An isoleucine on a short helix, next to the edge of a β-strand, marked this site on PriB, a replication restart protein from Escherichia coli. The binder was a nanobody, and both chains are numbered sequentially here. All structures and outcomes below were computed, and none came from an experiment.

Target sequence: TNRLVLSGTVCRAPLRKVSPSGIPHCQFVLEHRSVQEEAGFHRQAWCQMPVIVSGHENQAITHSITVGSRITVQGFISCHKAKNGLSKMVLHAEQIELIDSGD

Starting nanobody: EVQLVESGGGLVQPGGSLTLSCAASGFSVSKNVMAWYRQAPGKKRELVAYIYSSGNEGYMDSVKGRFTISRDNAKNSVYLQMNSLRAEDTAVYYCAKGEGNWLIIKAELYPYWGQGTLVTVSS

A model of the two together, with the target as the first chain:
């Protein structure tokens, strides 16, 4: 099973690209912060997860996503080799919940 | 059981308007994200518009400013008002229910689709 659910705040503006095959992608970064219990301790958990929404048919939701948006994303993760040779992990979005703001 | 029944399609001239309706039963539209998808012949089913329980709504780029999604909680129904119709809007339109307030982005992950309602835009 490859299923990740992550809530957070969008911390980098969505970047829109079109792959060489003509497929549009929207990539943003989801910043997660929480306190987790592990081995009897409370630990701060923090990450900045790149998230991608791929395909012409899937782009409408991305127009509701801006820096500061609070969302929950469910999908699968995969690692990609970047141009500098380093691996980077990306969450491929399959479901999105927009978290309402109280302001 | 969950049911979604689309209606209101038809033949319309370019520049015309049409209102699609989606009657829902077996769940409350007020507690779910609701969406309209469309599928033209030979194309993938694509997300056209969505509305979250909060009222947060959005549209694909090519219909923004021309289409409006809305819902009527008392009638448990969702609507798509389509204005300034173009030939490229010709498709079968489908109503879709998310998983609670989760929008299912990929159309192939939906458990079922209704018959849809055909919109034809031609001279």
């Amino acid at each position: 099973t490859n299923r990740l659910v992550l809530s957070g705040t969008v911390c980098r503006a969505p970047l829109r690209k079109v792959s060489p095959s003509g497929i549009p992608h929207c990539q943003f970064v989801l910043e997660h912060r929480s306190v987790q219990e592990e081995a009897g301790f409370h630990r701060q958990a923090w990450c900045q997860m790149p998230v991608i929404v791929s395909g012409h048919e899937n782009q409408a939701i991305t127009h509701s996503i801006t820096v500061g948006s609070r969302i929950t994303v469910q999908g699968f993760i995969s690692c990609h080799k970047a141009k500098n040779g380093l691996s980077k992990m990306v969450l491929h979005a399959e479901q999105i919940e927009l978290i309402d703001s109280g302001d | 059981e969950v049911q979604l029944v689309e209606s209101g399609g038809g033949l319309v001239q370019p520049g015309g308007s049409l209102t699609l309706s989606c009657a829902a039963s077996g769940f409350s539209v007020s507690k779910n994200v609701m969406a309209w998808y469309r599928q033209a012949p030979g194309k993938k089913r694509e997300l056209v518009a969505y509305i979250y329980s909060s009222g947060n709504e959005g549209y694909m780029d090519s219909v923004k400013g021309r289409f409006t999604i809305s819902r009527d909680n008392a009638k448990n129904s969702v609507y798509l008002q389509m204005n300034s119709l173009r030939a490229e809007d010709t498709a079968v339109y489908y109503c879709a229910k998310g998983e609670g307030n989760w929008l299912i982005i990929k159309a192939e992950l939906y458990p079922y689709w209704g018959q849809g309602t055909l919109v034809t835009v031609s001279s």

In the starting model, the binder's CDR3 lay along the strand, with Leu103 and Ile105 forming backbone hydrogen bonds to target Ile96 and Glu94, respectively. Both side chains met the helix isoleucine, target Ile61, as did Tyr50 and Tyr52 of CDR2. The framework held target Glu57 and His63. Each mutant was made from and compared with the baseline, the best design up to that point.

Y52F+I104S+I105L was expected to enhance affinity and became the baseline. In CDR2, Phe52 kept the packing against target Ile61 and Leu98 but, lacking a hydroxyl, lost the hydrogen bond to the Ile96 backbone. In CDR3, the small Ser104 gave up packing against target Gln95, while Leu105 traded target Ile61 and Gln95 for Val53 and kept its backbone bond. Leucine may have fitted that hydrophobic patch better in this setting, but no change was isolated.

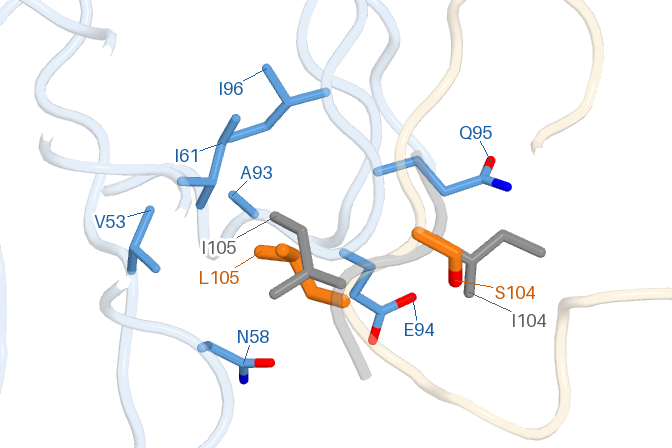
Binder changes I105L+I104S near target Val53, Ile61, Glu94 and Gln95, with old side chains gray, new ones orange and target residues blue. The close-ups each come from a single predicted structure, whose polar contacts are dashed; the text counts only contacts that most of the models share.

S54N+E57T+L109R left predicted binding about the same and was not kept. Binder Asn54 gained a hydrogen bond to target Ser101, and binder Thr57, like the glutamate before it, only grazed target Ser64. In CDR3, Arg109 bonded to target Gln74 but came near the positive target Arg3, so repulsion may have offset the new bonds.

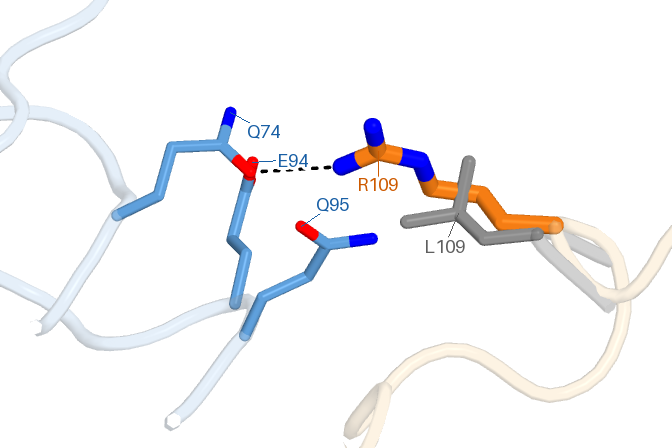
Binder change L109R with target Gln74, Glu94 and Gln95.

E99K+L103I+S104T, all in CDR3, was predicted to diminish binding. Of the old residues, only Leu103 had been firmly engaged, against target Ile61 and Ile96. The mutant could not be placed reliably, so its contacts were unknown. Branching close to the backbone at 103 and 104 may have disturbed the fit, though the charge reversal at 99 could also have mattered.

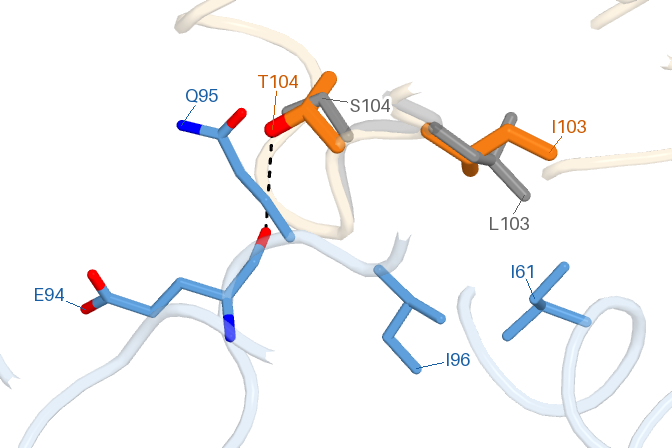
Binder changes L103I+S104T with target Ile61, Glu94, Gln95 and Ile96.

Y50R+S54L+L103V was expected to hurt, and it gave no dependable model of the complex. Binder Tyr50 had covered target Ala60, Ile61 and Ser64 while hydrogen bonding to Ala60 and Ser64. Replacing its ring with a flexible, charged chain and shortening binder Leu103 plausibly removed hydrophobic cover from the helix.

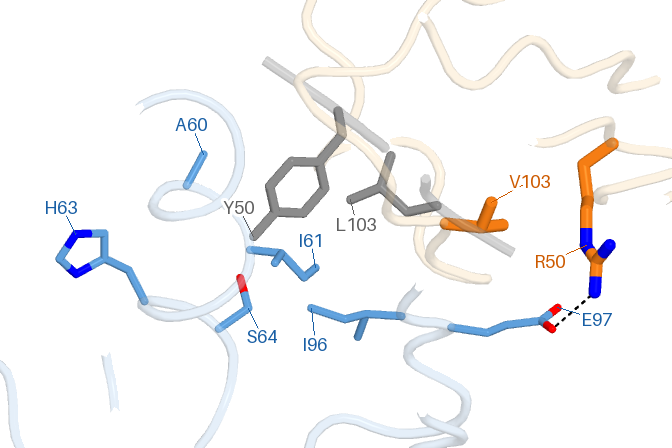
Binder changes L103V+Y50R with target Ala60, Ile61, Ser64 and Ile96.

With S28T+S54D+L105I, predicted affinity fell sharply and the binding mode became uncertain. Ser28 in CDR1 had made no lasting contact. An aspartate at binder 54 could have been repelled by nearby target Asp100, and replacing binder Leu105 could have cost the contact with target Val53, but these effects were not separable.

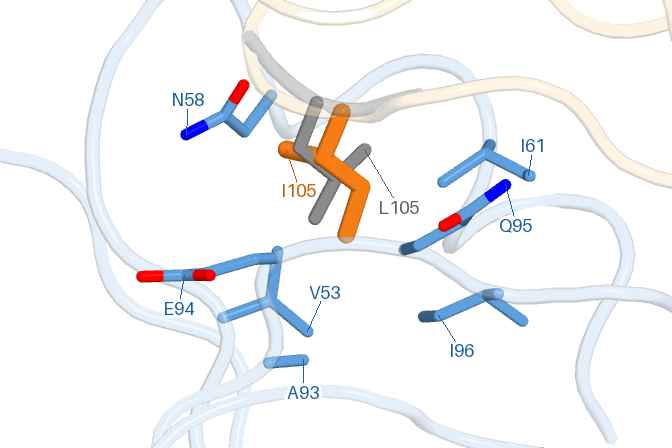
Binder change L105I with target Val53, Asn58, Ile61 and Glu94.

Y59L+N101F+L105H was expected to reduce affinity greatly, and no trustworthy pose emerged. Binder Tyr59 and Asn101 had only brushed the target, whereas Leu105 had sat among target Val53, Ala93 and Ile96. A polar histidine ring in that nonpolar space was a likely cause, although it was not tested alone.

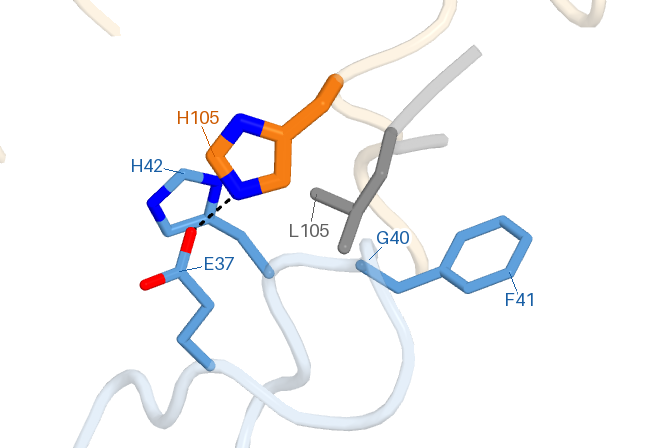
Binder change L105H, with the old binder laid onto the new pose, near target Glu37, Gly40, Phe41 and His42.

F52Y made no appreciable difference to predicted binding, so the baseline kept phenylalanine. Either ring rested on target Ile61 and Leu98, and the tyrosine restored the hydrogen bond to the target Ile96 backbone. That bond apparently added little, perhaps because it only replaced bonds to water.

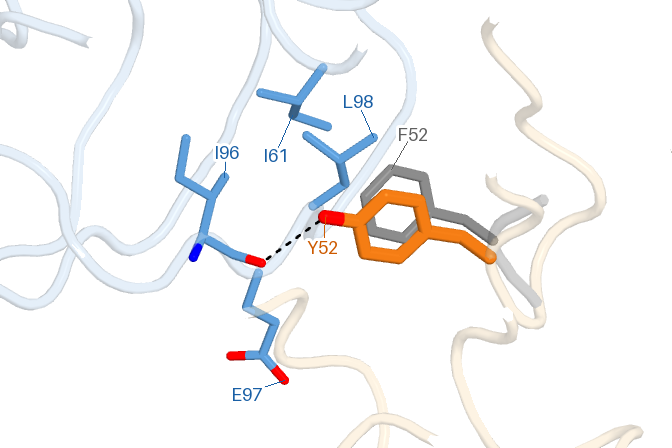
Binder change F52Y with target Ile61, Ile96, Glu97 and Leu98.

S54Y+L109N was predicted to diminish binding. Binder Ser54 had skimmed target Leu98, Asp100 and Ser101, and binder Leu109 had leaned on target Gln95. Excess bulk at the first position or lost packing at the second could have been responsible, but the mutant's placement was too uncertain to tell.

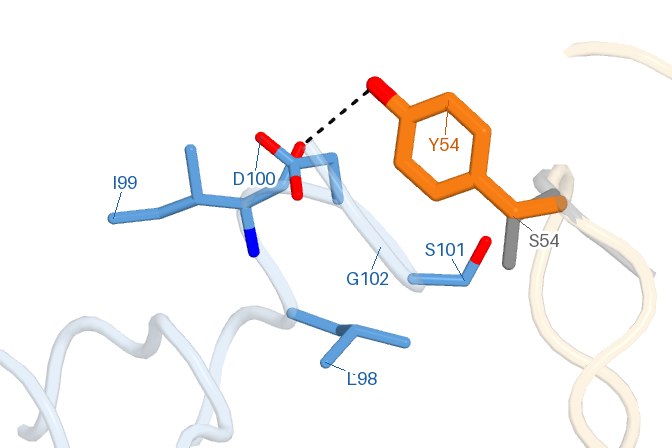
Binder change S54Y with target Leu98, Ile99, Asp100 and Ser101.

S54N+W102F was predicted to boost binding, and both changes were carried forward. Binder Asn54 reached the backbone of target Ile99 with a hydrogen bond. The smaller ring at binder 102 let go of target Val73 but stayed against Thr72, Gln74 and Gln95 through Glu97. Binder Glu99 and Asn101 also gained bonds to target Gln95 and Glu97, respectively, suggesting that CDR3 had settled more closely on the strand.

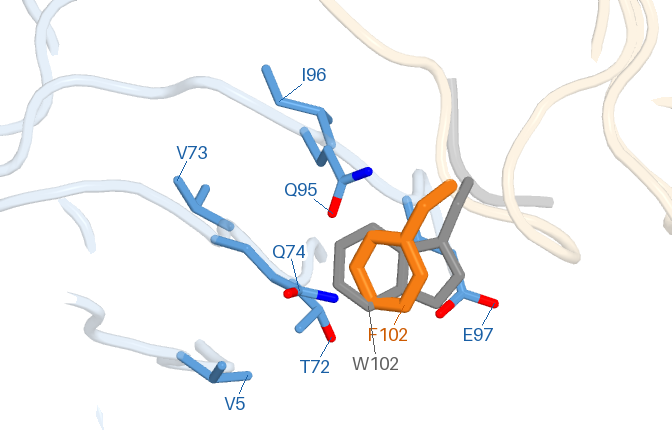
Binder change W102F with target Thr72, Val73, Gln74, Gln95 and Glu97.

F52Y+L105I was expected to hurt badly, and the complex could not be modelled with confidence. Binder Leu105 had packed against target Val53, Ala93 and Ile96, with backbone bonds to Asn58 and Glu94. Since F52Y alone had been neutral on the previous baseline, suspicion fell on the β-branched isoleucine, at least in this version of the loop.

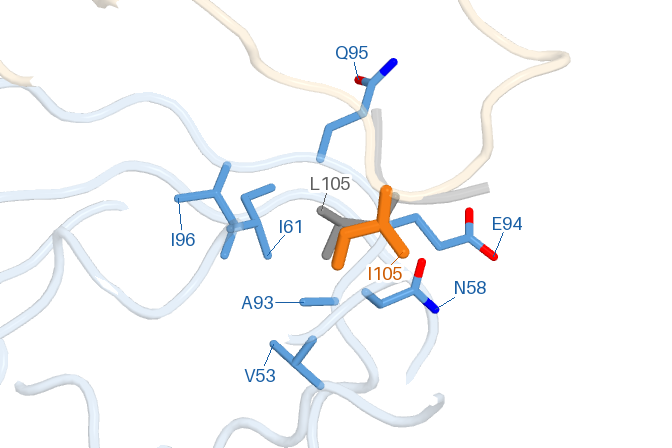
Binder change L105I with target Val53, Asn58, Ala93 and Ile96.

V33A+N56T+E57T probably reduced predicted affinity and was set aside. Neither residue at CDR1 position 33 held a steady contact. In CDR2, Thr56 lay on target Leu98 as the asparagine had, and Thr57 gained a backbone hydrogen bond to target Ser64. These contacts did not explain a loss.

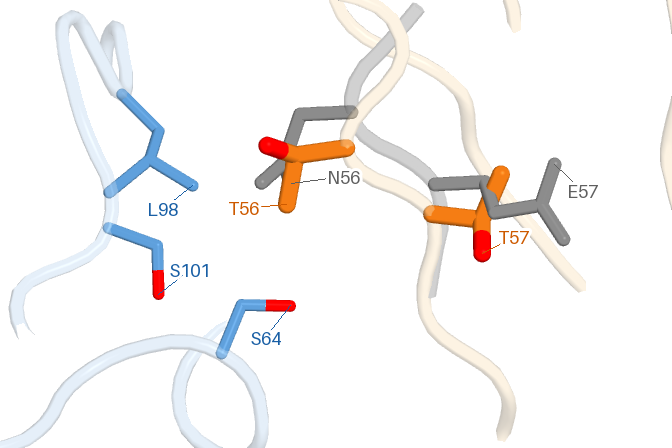
Binder changes N56T+E57T with target Ser64, Leu98 and Ser101.

L103Q was expected to reduce affinity severely, leaving no reliable pose. The leucine had joined both parts of the site, its side chain on target Ile61 and its backbone paired with target Ile96. Glutamine could in principle offer the same backbone bond, so this single change pointed to a need for a hydrophobic side chain.

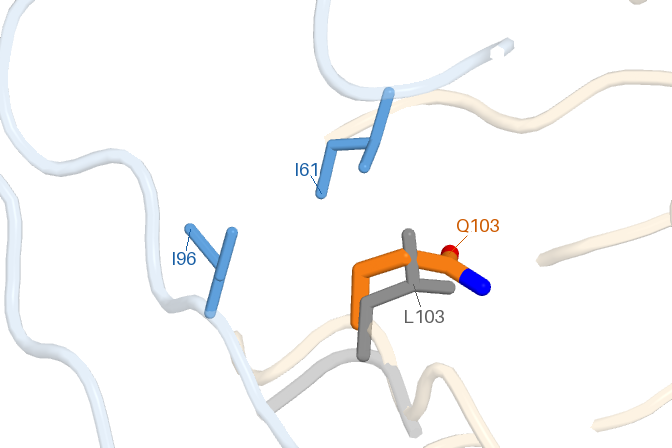
Binder change L103Q with target Ile61 and Ile96.

N56T was expected to help slightly and entered the baseline. Both side chains packed against target Leu98, so the contacts offered no reason for the gain. The result did suggest that V33A or E57T lay behind the probable loss when the three were combined.

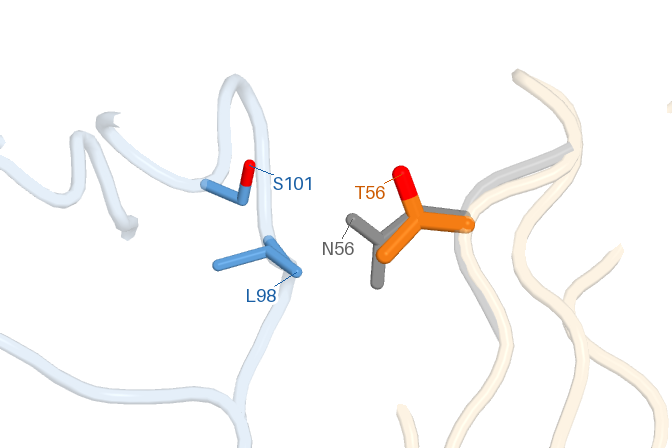
Binder change N56T with target Leu98 and Ser101.

For S104Y+L105I, the prediction was much weaker binding, with no settled placement on the target. The changes removed binder Ser104, which by then hydrogen bonded to target Gln95, and Leu105, which reached target Val53. A large ring and a β-branched neighbor may have been hard to fit into a loop that also carried Phe102.

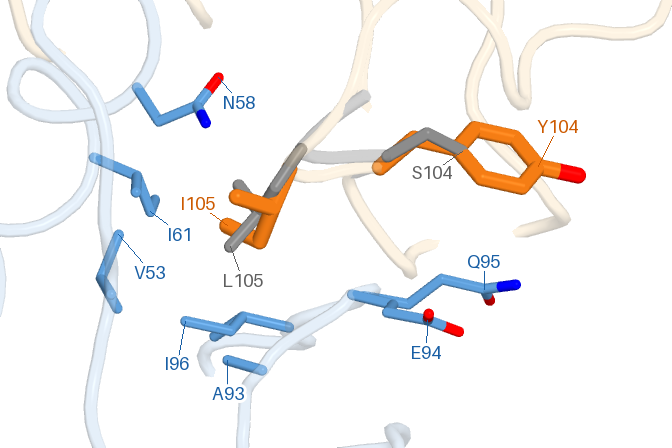
Binder changes L105I+S104Y with target Val53, Ile61, Glu94 and Gln95.

F102I+S104Y was expected to enhance affinity and became the baseline. Binder Ile102 kept only target Gln95 and Glu97 from the phenylalanine's wider footprint, and Tyr104 packed against Gln95 in place of the serine's hydrogen bond. At the helix, binder Leu47 gained target Ile61, and Tyr50 added bonds to the target backbone at Ile61 and Ser64, although some contacts along the strand were lost. Moving bulk from 102 to 104 may have let the nanobody sit closer to the helix.

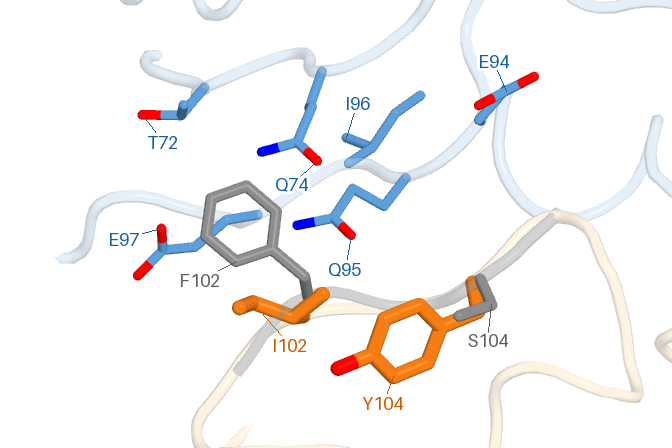
Binder changes F102I+S104Y with target Thr72, Gln74, Gln95 and Glu97.

F52Y+L105I+L109R was predicted to boost binding, and all three changes were kept. Binder Tyr52 stayed on target Leu98. Binder Ile105 gave up target Val53, Gln95 and Ile96 for Ile61 while retaining its backbone bond to Glu94, and Arg109 hydrogen bonded to target Gln95 where the leucine had hardly made contact. The first two changes had fared badly together before, so either the arginine or the intervening changes, notably Ile102 and Tyr104, presumably made the difference.

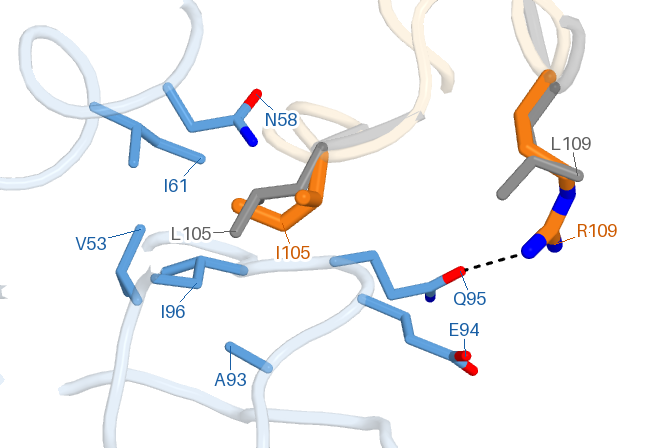
Binder changes L105I+L109R with target Asn58, Ile61, Glu94 and Gln95.

I102F+I105L was expected to hurt greatly and was dropped. Both residues touched more of the target, Phe102 adding target Thr72 and Ile96, and Leu105 adding target Val53 and Ile96. However, framework Glu46 and Leu47 lost their contacts with target Glu57, and framework Asp61 lost its bond to target His63. Fuller packing in CDR3 may have tilted the body of the nanobody away.

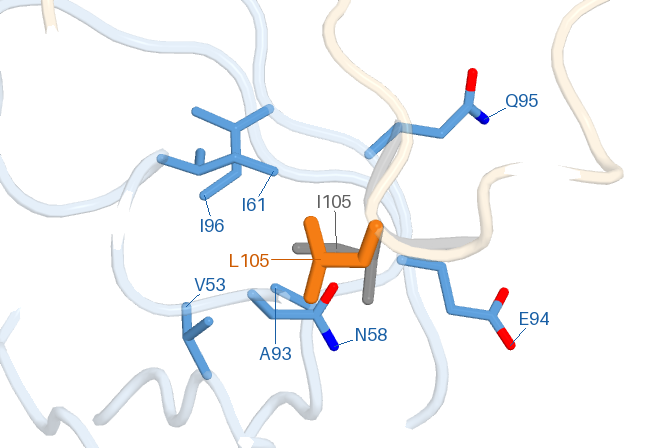
Binder change I105L with target Val53, Asn58, Ile61 and Ile96.

The best design overall was the baseline produced by F52Y+L105I+L109R. It differed from the start by S54N+N56T+W102I+I104Y+L109R, had a confidently modelled interface, and was predicted to bind far better.

Its sequence: EVQLVESGGGLVQPGGSLTLSCAASGFSVSKNVMAWYRQAPGKKRELVAYIYSNGTEGYMDSVKGRFTISRDNAKNSVYLQMNSLRAEDTAVYYCAKGEGNILYIKAERYPYWGQGTLVTVSS

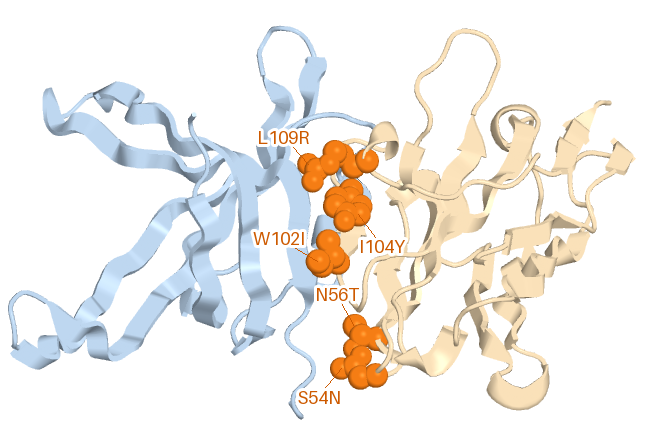
The whole final complex, with the target pale blue, the binder pale orange and side chains that differ from the start as orange spheres.

The predictions favored a CDR3 that paired with the target's strand, through backbone bonds from binder 101, 103 and 105 to target Leu98, Ile96 and Glu94, while covering target Ile61 with nonpolar side chains. Leucine was preferred at binder 103, where every mutant with a replacement did worse. Binder 105 took leucine or isoleucine depending on the surrounding sequence, and the best combination put Ile105 with Ile102, Tyr104 and Arg109, the last three gathered around target Gln95.

Outside CDR3, the favored design kept binder Tyr50 on the helix, an aromatic ring at 52 against target Leu98, modest polar side chains at 54 and 56, and the framework contacts with target Glu57 and His63. The predictions argued against a polar residue at binder 103 and, less directly, against histidine at 105, bulk or negative charge at 54, and Phe102 together with Tyr104. Added contacts alone did not ensure better predicted binding, particularly when they came at the framework's expense.